# Side-chain swaps in a minibinder against a Salinicoccus thioesterase

The surface this binder covers on a Salinicoccus thioesterase is mostly loop, bordered by a little helix and strand, and rich in positively charged side chains. The binder is a helical miniprotein of 76 residues. Every structure and binding outcome here is computed, not measured.

Target sequence: METIKTENGVVIEYPAGCGNAPRKFFLVEAVAAVLEKDGPFLEGAVTEEAQLPEIPGDIEKITMNSIITHGKDAAMECTLHFQSRASLEAGIFVTFKSAGKNVIRRVNIFRKAAE

Starting binder: SRNMAIKKVEKQVEFIKKQNIDEKTKEKIILEGAKTLKKMREAPEKEVEDIEDNFYDFVAENVSPDLHEKVFGLTQ

Predicted structure:
Amino acid sequence: METIKTENGVVIEYPAGCGNAPRKFFLVEAVAAVLEKDGPFLEGAVTEEAQLPEIPGDIEKITMNSIITHGKDAAMECTLHFQSRASLEAGIFVTFKSAGKNVIRRVNIFRKAAE
Amino acid sequence: SRNMAIKKVEKQVEFIKKQNIDEKTKEKIILEGAKTLKKMREAPEKEVEDIEDNFYDFVAENVSPDLHEKVFGLTQ
Repeated sequence: METIKTENGVVIEYPAGCGNAPRKFFLVEAVAAVLEKDGPFLEGAVTEEAQLPEIPGDIEKITMNSIITHGKDAAMECTLHFQSRASLEAGIFVTFKSAGKNVIRRVNIFRKAAE
Repeated sequence: SRNMAIKKVEKQVEFIKKQNIDEKTKEKIILEGAKTLKKMREAPEKEVEDIEDNFYDFVAENVSPDLHEKVFGLTQ
């Protein structure tokens, strides 16, 4: 696992080797940008039609356990670590606008079933 | 721009020509590349991006995920 830290103090862990996979590393950067509310990055990285999910304000760490990319599709298995509550496991599914461009058209987040 | 889109498609086609992949698959991508380049030269500027994107999708559908990461990296 490698790590980066956002400017607002959130730690992001991601699989080793993503730096050699520009599609996968873009997803690491996009997660960071969402957590930092990096408007300039997101303006170029997400279509107007895409609706990014609301992100809880009490996340202290995200572990990106795996990142899978193929063509216009990507999937990430993540563990969200919160300051004062139990961690949450989520599947994040991304559709890119194009297989040749790092522009996100759609994001769906699926959490482990509860209740 | 049109000229940048043309260069990106040309770069991917030339890279595919050098790969050790199924020859029929290689021929399909080369042919699709030639058709794409002709369309991009002739189409209105507003249509060029969609033509370009259709080619990237075609390549991704016809190569392994690992090869696609390499092809994608050429035109970043």

The binder's third helix lies against target K72 and the loop from S98 to K101. Its fourth helix meets the same loop and reaches target A21 to R23. Each variant is compared with the baseline, the best design so far.

## T25→I

Binder T25, in helix 2, has no lasting contact with the target. Does isoleucine here make a weaker binder?

No, predicted binding is about the same, and the baseline stays. Isoleucine also sits clear of the target, which probably explains the indifference.

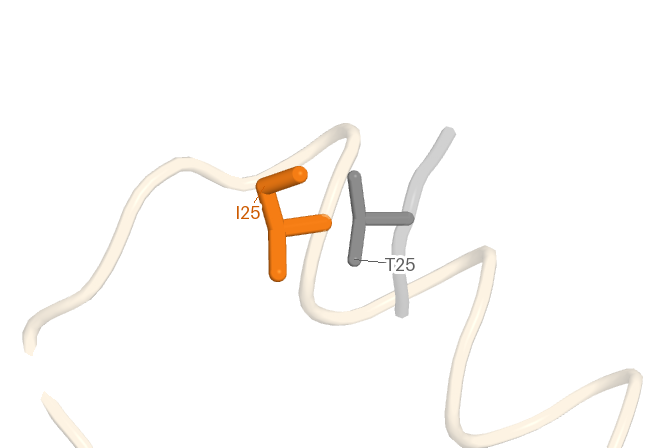
The T25→I site, with the old side chain gray and the new one orange; target residues, blue in other close-ups, are too distant to appear. Throughout, dashed lines are the polar contacts of just the one model drawn; the text counts only contacts that most of the models share.

## D57→H

Binder D57, in helix 3, rests against target K72, forms a salt bridge with it, and hydrogen-bonds to the backbone of target A99. Is histidine a gain, a loss or neutral?

A large predicted loss. No reliable binding arrangement emerges, perhaps because the ring cannot fit where the short aspartate reaches the backbone.

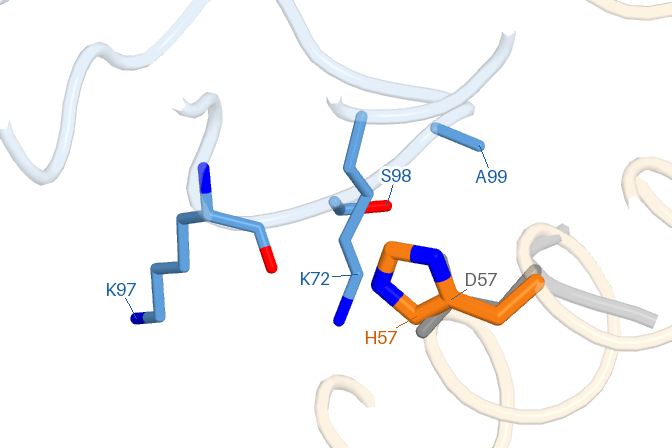
D57→H laid onto the baseline's pose, with target K72, K97, S98 and A99.

## E52→A

Binder E52, in helix 3, forms a salt bridge with target K101. What is the expected effect of trimming it to alanine?

Essentially none, and the swap is not kept. The bridge disappears, but binder E49 and D53 also pair with that lysine and may make it redundant.

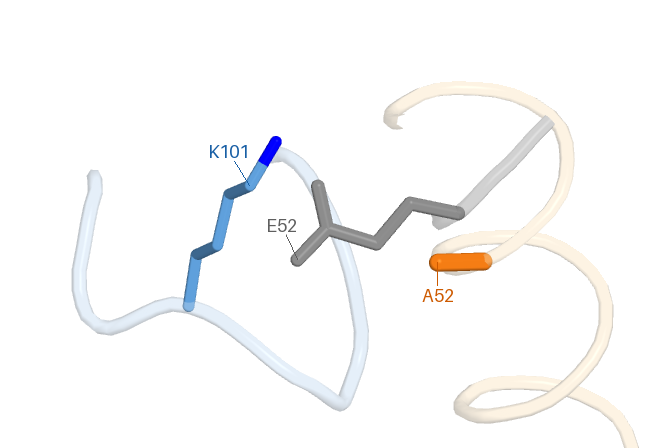
E52→A beside target K101.

## D57→N

Asparagine keeps the shape of binder D57 but removes the charge that pairs with target K72. Does this weaken binding?

No, modelled binding hardly changes, and aspartate stays. Asparagine loses the salt bridge yet still touches K72 and bonds to the target's A99 backbone. Fit and hydrogen bonding appear to matter more here than charge.

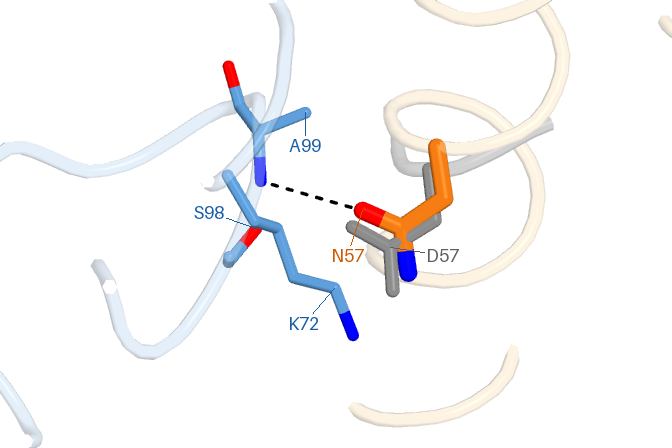
D57→N with target K72, S98 and A99.

## D57→F

Phenylalanine puts a nonpolar ring where binder D57 meets target K72 and A99. Gain, loss or neutral?

A large computed loss, with no trustworthy placement of the binder. This side chain cannot make the backbone hydrogen bond, and its bulk may crowd the site.

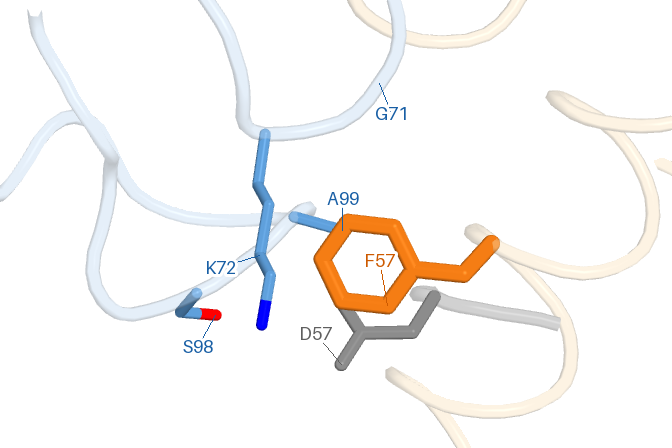
D57→F with target G71, K72, S98 and A99.

## E49→Y

Binder E49, in helix 3, pairs its charge with target K101. What should tyrosine do to binding?

It is expected to diminish it greatly, and the complex becomes uncertain. Losing the salt bridge or accommodating a ring could each be responsible.

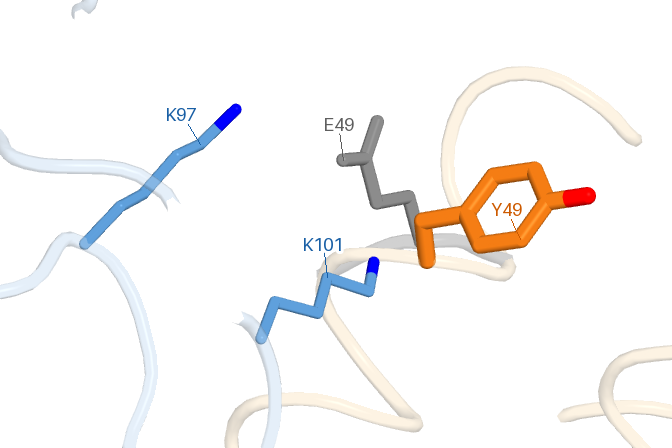
E49→Y overlaid on the baseline's pose, near target K97 and K101.

## F72→A

Binder F72, in helix 4, nestles among target P22, R23, G100, K101 and N102. Does cutting it to alanine weaken binding?

No, the prediction is about level, and phenylalanine stays. Alanine touches only R23, and binder D53 stops packing against K101. However, binder Q76 now lies against K101 and hydrogen-bonds to the G100 and N102 backbones, which may compensate for the missing ring.

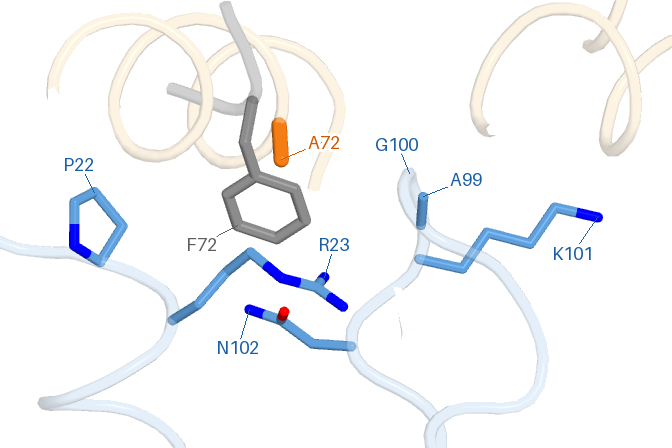
F72→A with target P22, R23 and A99 to N102.

## D57→Y

Tyrosine offers a hydroxyl-tipped ring in place of binder D57, the partner of target K72 and A99. Is this a gain, a loss or neither?

A heavy predicted loss, leaving no dependable pose. The hydroxyl probably lies too far out to replace aspartate's hydrogen bond. With histidine and phenylalanine, this suggests a site unsuited to rings.

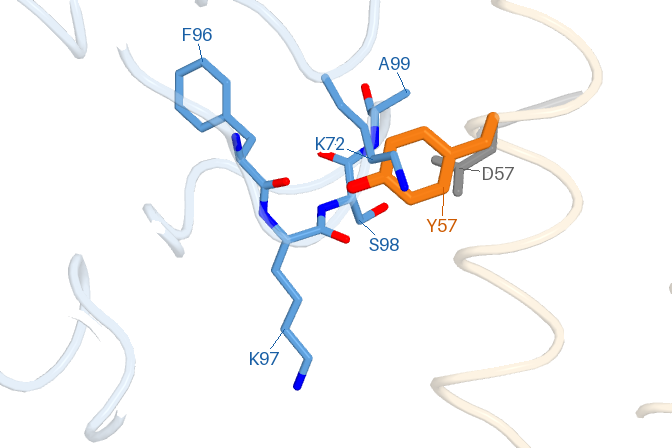
D57→Y laid onto the baseline's pose, with target K72 and F96 to A99.

## E49→W

Tryptophan replaces binder E49 and its salt bridge to target K101. What effect is expected?

Much weaker predicted binding, with the binder's position unresolved. Like tyrosine, tryptophan removes charge while adding bulk, so the two causes cannot be separated.

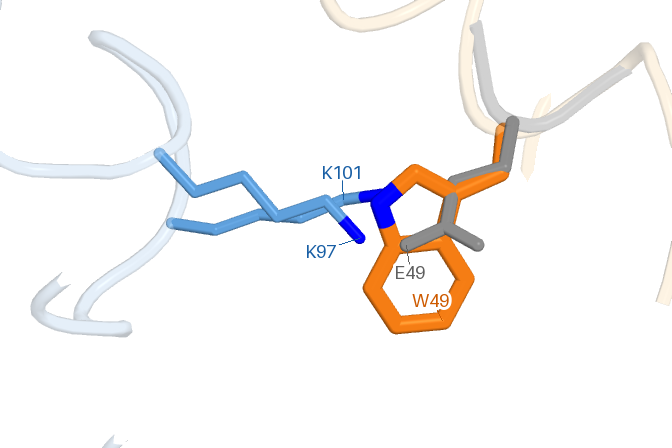
E49→W overlaid on the baseline's pose, near target K97 and K101.

## F72→K

The ring of binder F72 spans target P22, R23 and G100 to N102. Does lysine make a weaker binder?

Yes, far weaker in the prediction, with no convincing complex. A long side chain with a polar tip may be costly to bury here, and target R23 and K101 could add repulsion.

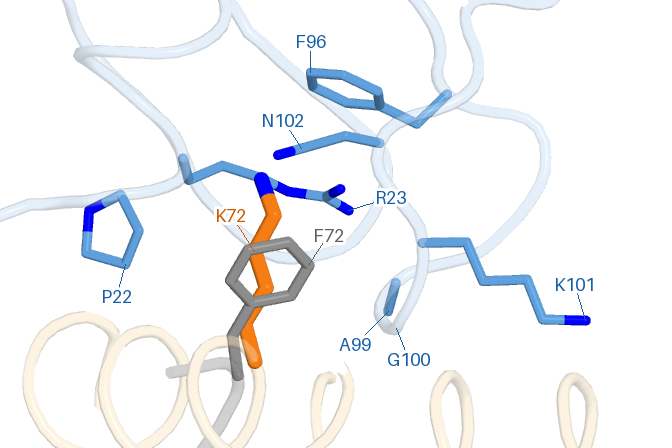
F72→K laid onto the baseline's pose, with target P22, R23, F96 and A99 to N102.

## Y56→W

Binder Y56, in helix 3, lies over target A99 and G100. Is tryptophan a gain, a loss or neutral?

A large predicted gain, and Y56→W enters the baseline. Tryptophan covers the same residues. Around target K101, binder E49 gains packing, D53 loses packing and E52 loses its salt bridge. Alanine and glycine leave the loop's backbone accessible, so a broader ring plausibly covers it better.

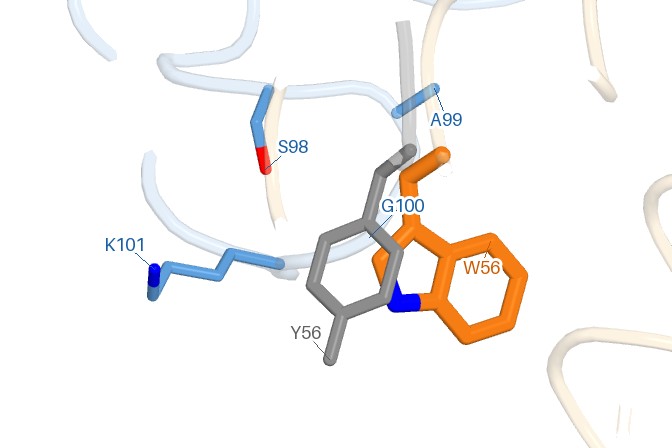
Y56→W against target S98 to K101.

## D53→E

Binder D53, in helix 3, touches and hydrogen-bonds to target S98 and forms a salt bridge with K101. What is expected from glutamate, one carbon longer?

A sharp fall in predicted binding. The bridge survives, but the S98 contacts vanish and binder E49 no longer packs against K101. Charge alone seems insufficient, with aspartate's length placing it to meet the serine.

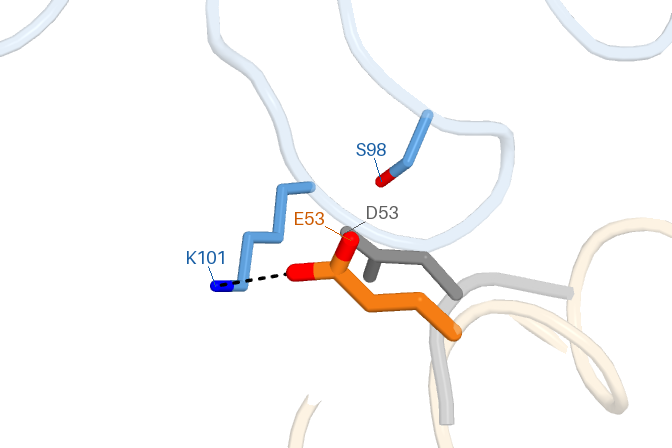
D53→E with target S98 and K101.

## E69→R

Binder E69, in helix 4, rests on target A21 and R23 and hydrogen-bonds to target T69 and the R23 and K24 backbones. Does arginine weaken binding?

Yes, severely in the model, and no reliable pose remains. Glutamate can accept hydrogen bonds from backbone NH groups. Arginine's side chain is a donor, and its charge probably also suits this basic patch poorly.

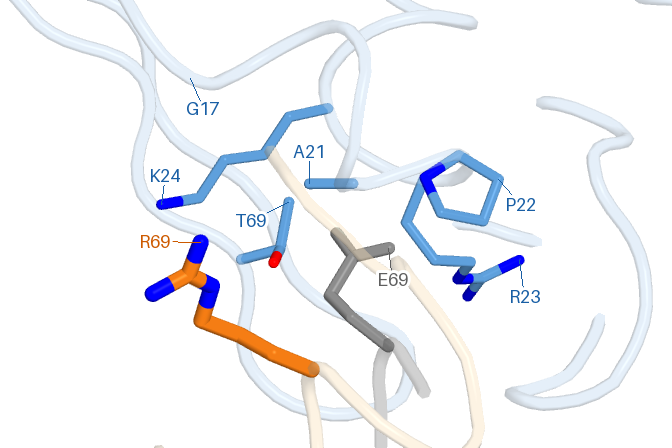
E69→R overlaid on the baseline's pose, with target G17, A21 to K24 and T69.

## V71→L

Binder V71, in helix 4, makes no persistent target contact. Is leucine a gain, a loss or neutral?

A predicted gain, so the baseline becomes Y56→W/V71→L. Leucine makes no steady contact either, leaving the result unexplained by the interface. Its greater preference for helices might steady the segment carrying binder E69 and F72.

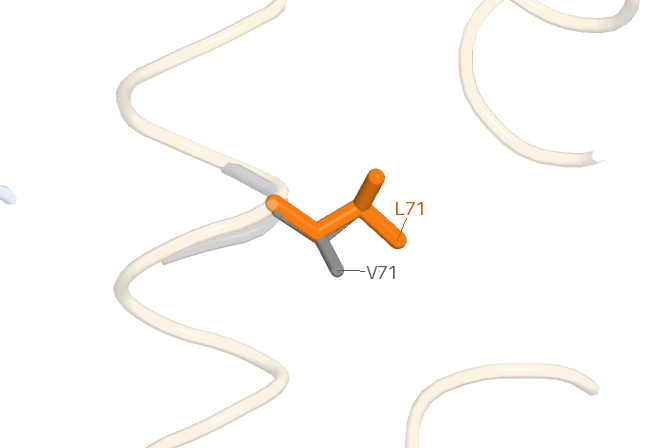
V71→L, with no target residue near enough to draw.

## V63→I

Binder V63 sits in a loop without regularly touching the target. What is the expected effect of isoleucine?

It is expected to enhance binding, and the baseline becomes Y56→W/V63→I/V71→L. Isoleucine adds no target contact to explain this, though its extra carbon may improve packing within the binder.

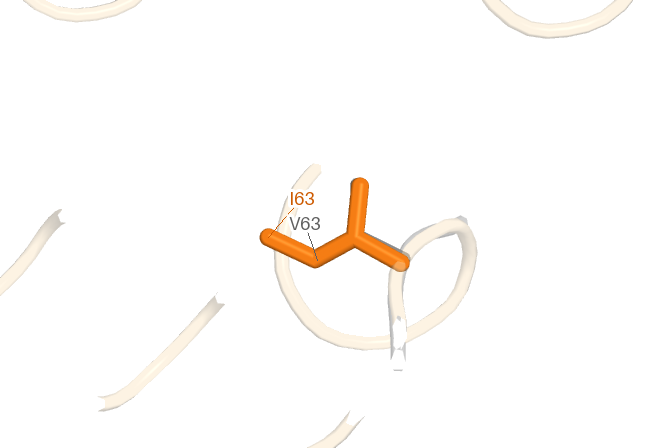
V63→I, with no target residue close enough to show.

## A60→H

Binder A60, in helix 3, only grazes target G71 and A99. Does histidine make a weaker binder?

Yes, much weaker by prediction, with no well-defined complex. There is probably room for a methyl group here but not for a ring.

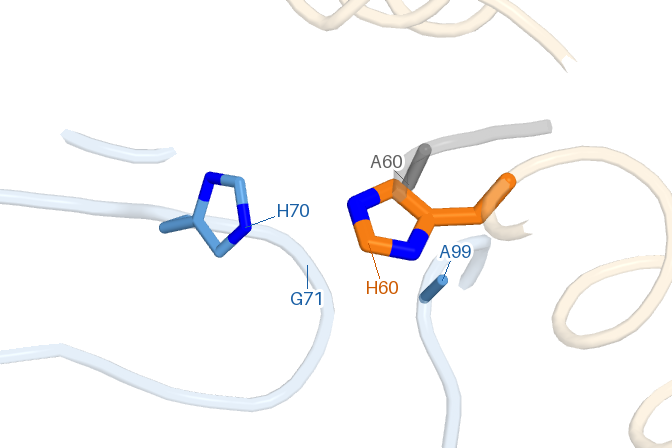
A60→H with target H70, G71 and A99.

## D53→F

Phenylalanine replaces binder D53, which bonds to target S98 and pairs with K101. Gain, loss or neutral?

A large modelled loss. The ring leans on both residues but makes neither polar interaction, and binder E49 loses its packing against K101. Target H70 gains hydrogen bonds with the backbones of binder A60 and I63, plus contact with binder P65, apparently without compensating. As with glutamate, the missing S98 hydrogen bond is a likely cause.

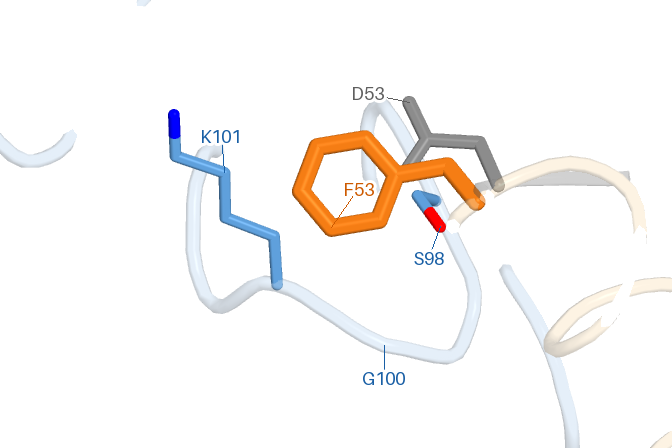
D53→F with target S98, G100 and K101.

## F72→Q

Glutamine puts an uncharged amide where binder F72 meets target P22, R23 and G100 to N102. What should happen to binding?

It is expected to drop steeply, and the binder has no credible placement. Since glutamine and lysine both fare badly while alanine is tolerated, burying a polar group seems more costly than losing the ring.

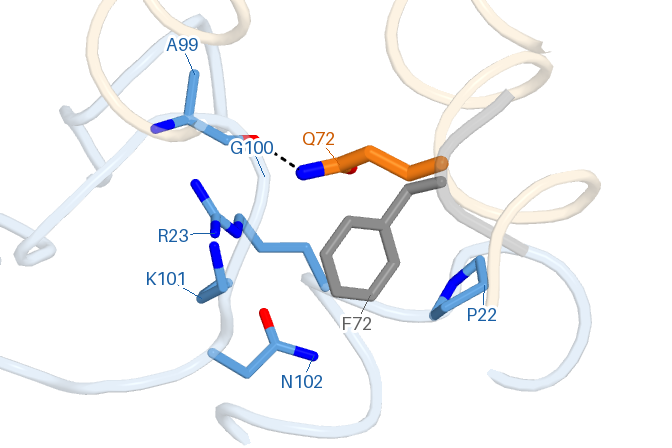
F72→Q with target P22, R23 and A99 to N102.

## The final design and what the target wants

The best design is Y56→W/V63→I/V71→L, predicted to bind far better than the start, with a confidently modelled interface.

Final binder: SRNMAIKKVEKQVEFIKKQNIDEKTKEKIILEGAKTLKKMREAPEKEVEDIEDNFWDFVAENISPDLHEKLFGLTQ

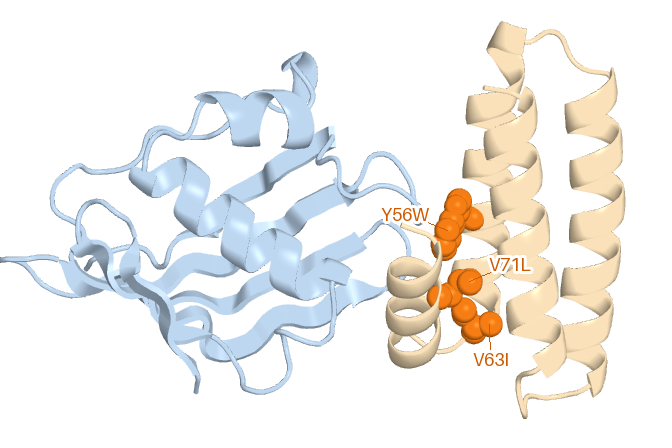
The final complex, with the target pale blue, the binder pale orange and the side chains changed by Y56→W/V63→I/V71→L as orange spheres.

The predictions favor a binder that grips the target's S98 to N102 loop with well-placed polar groups and broad rings. On binder helix 3, that means glutamate at 49 for target K101, aspartate at 53 for S98 and K101, and tryptophan at 56 over A99 and G100. Position 57 needs a compact hydrogen-bonding residue, aspartate or asparagine, while the acid at 52 is dispensable.

On binder helix 4, H68 bonds to the target's A99 backbone, though no swap tests it. Glutamate is favored at 69, facing the target's R23 and K24 backbones, and position 72 accepts nonpolar phenylalanine or alanine. Away from the contacts, binder I63 and L71 each improve predicted binding.

The predictions argue against rings at binder positions 49, 53, 57 and 60, a longer acid at 53, charge reversal at 69, and long polar side chains at 72.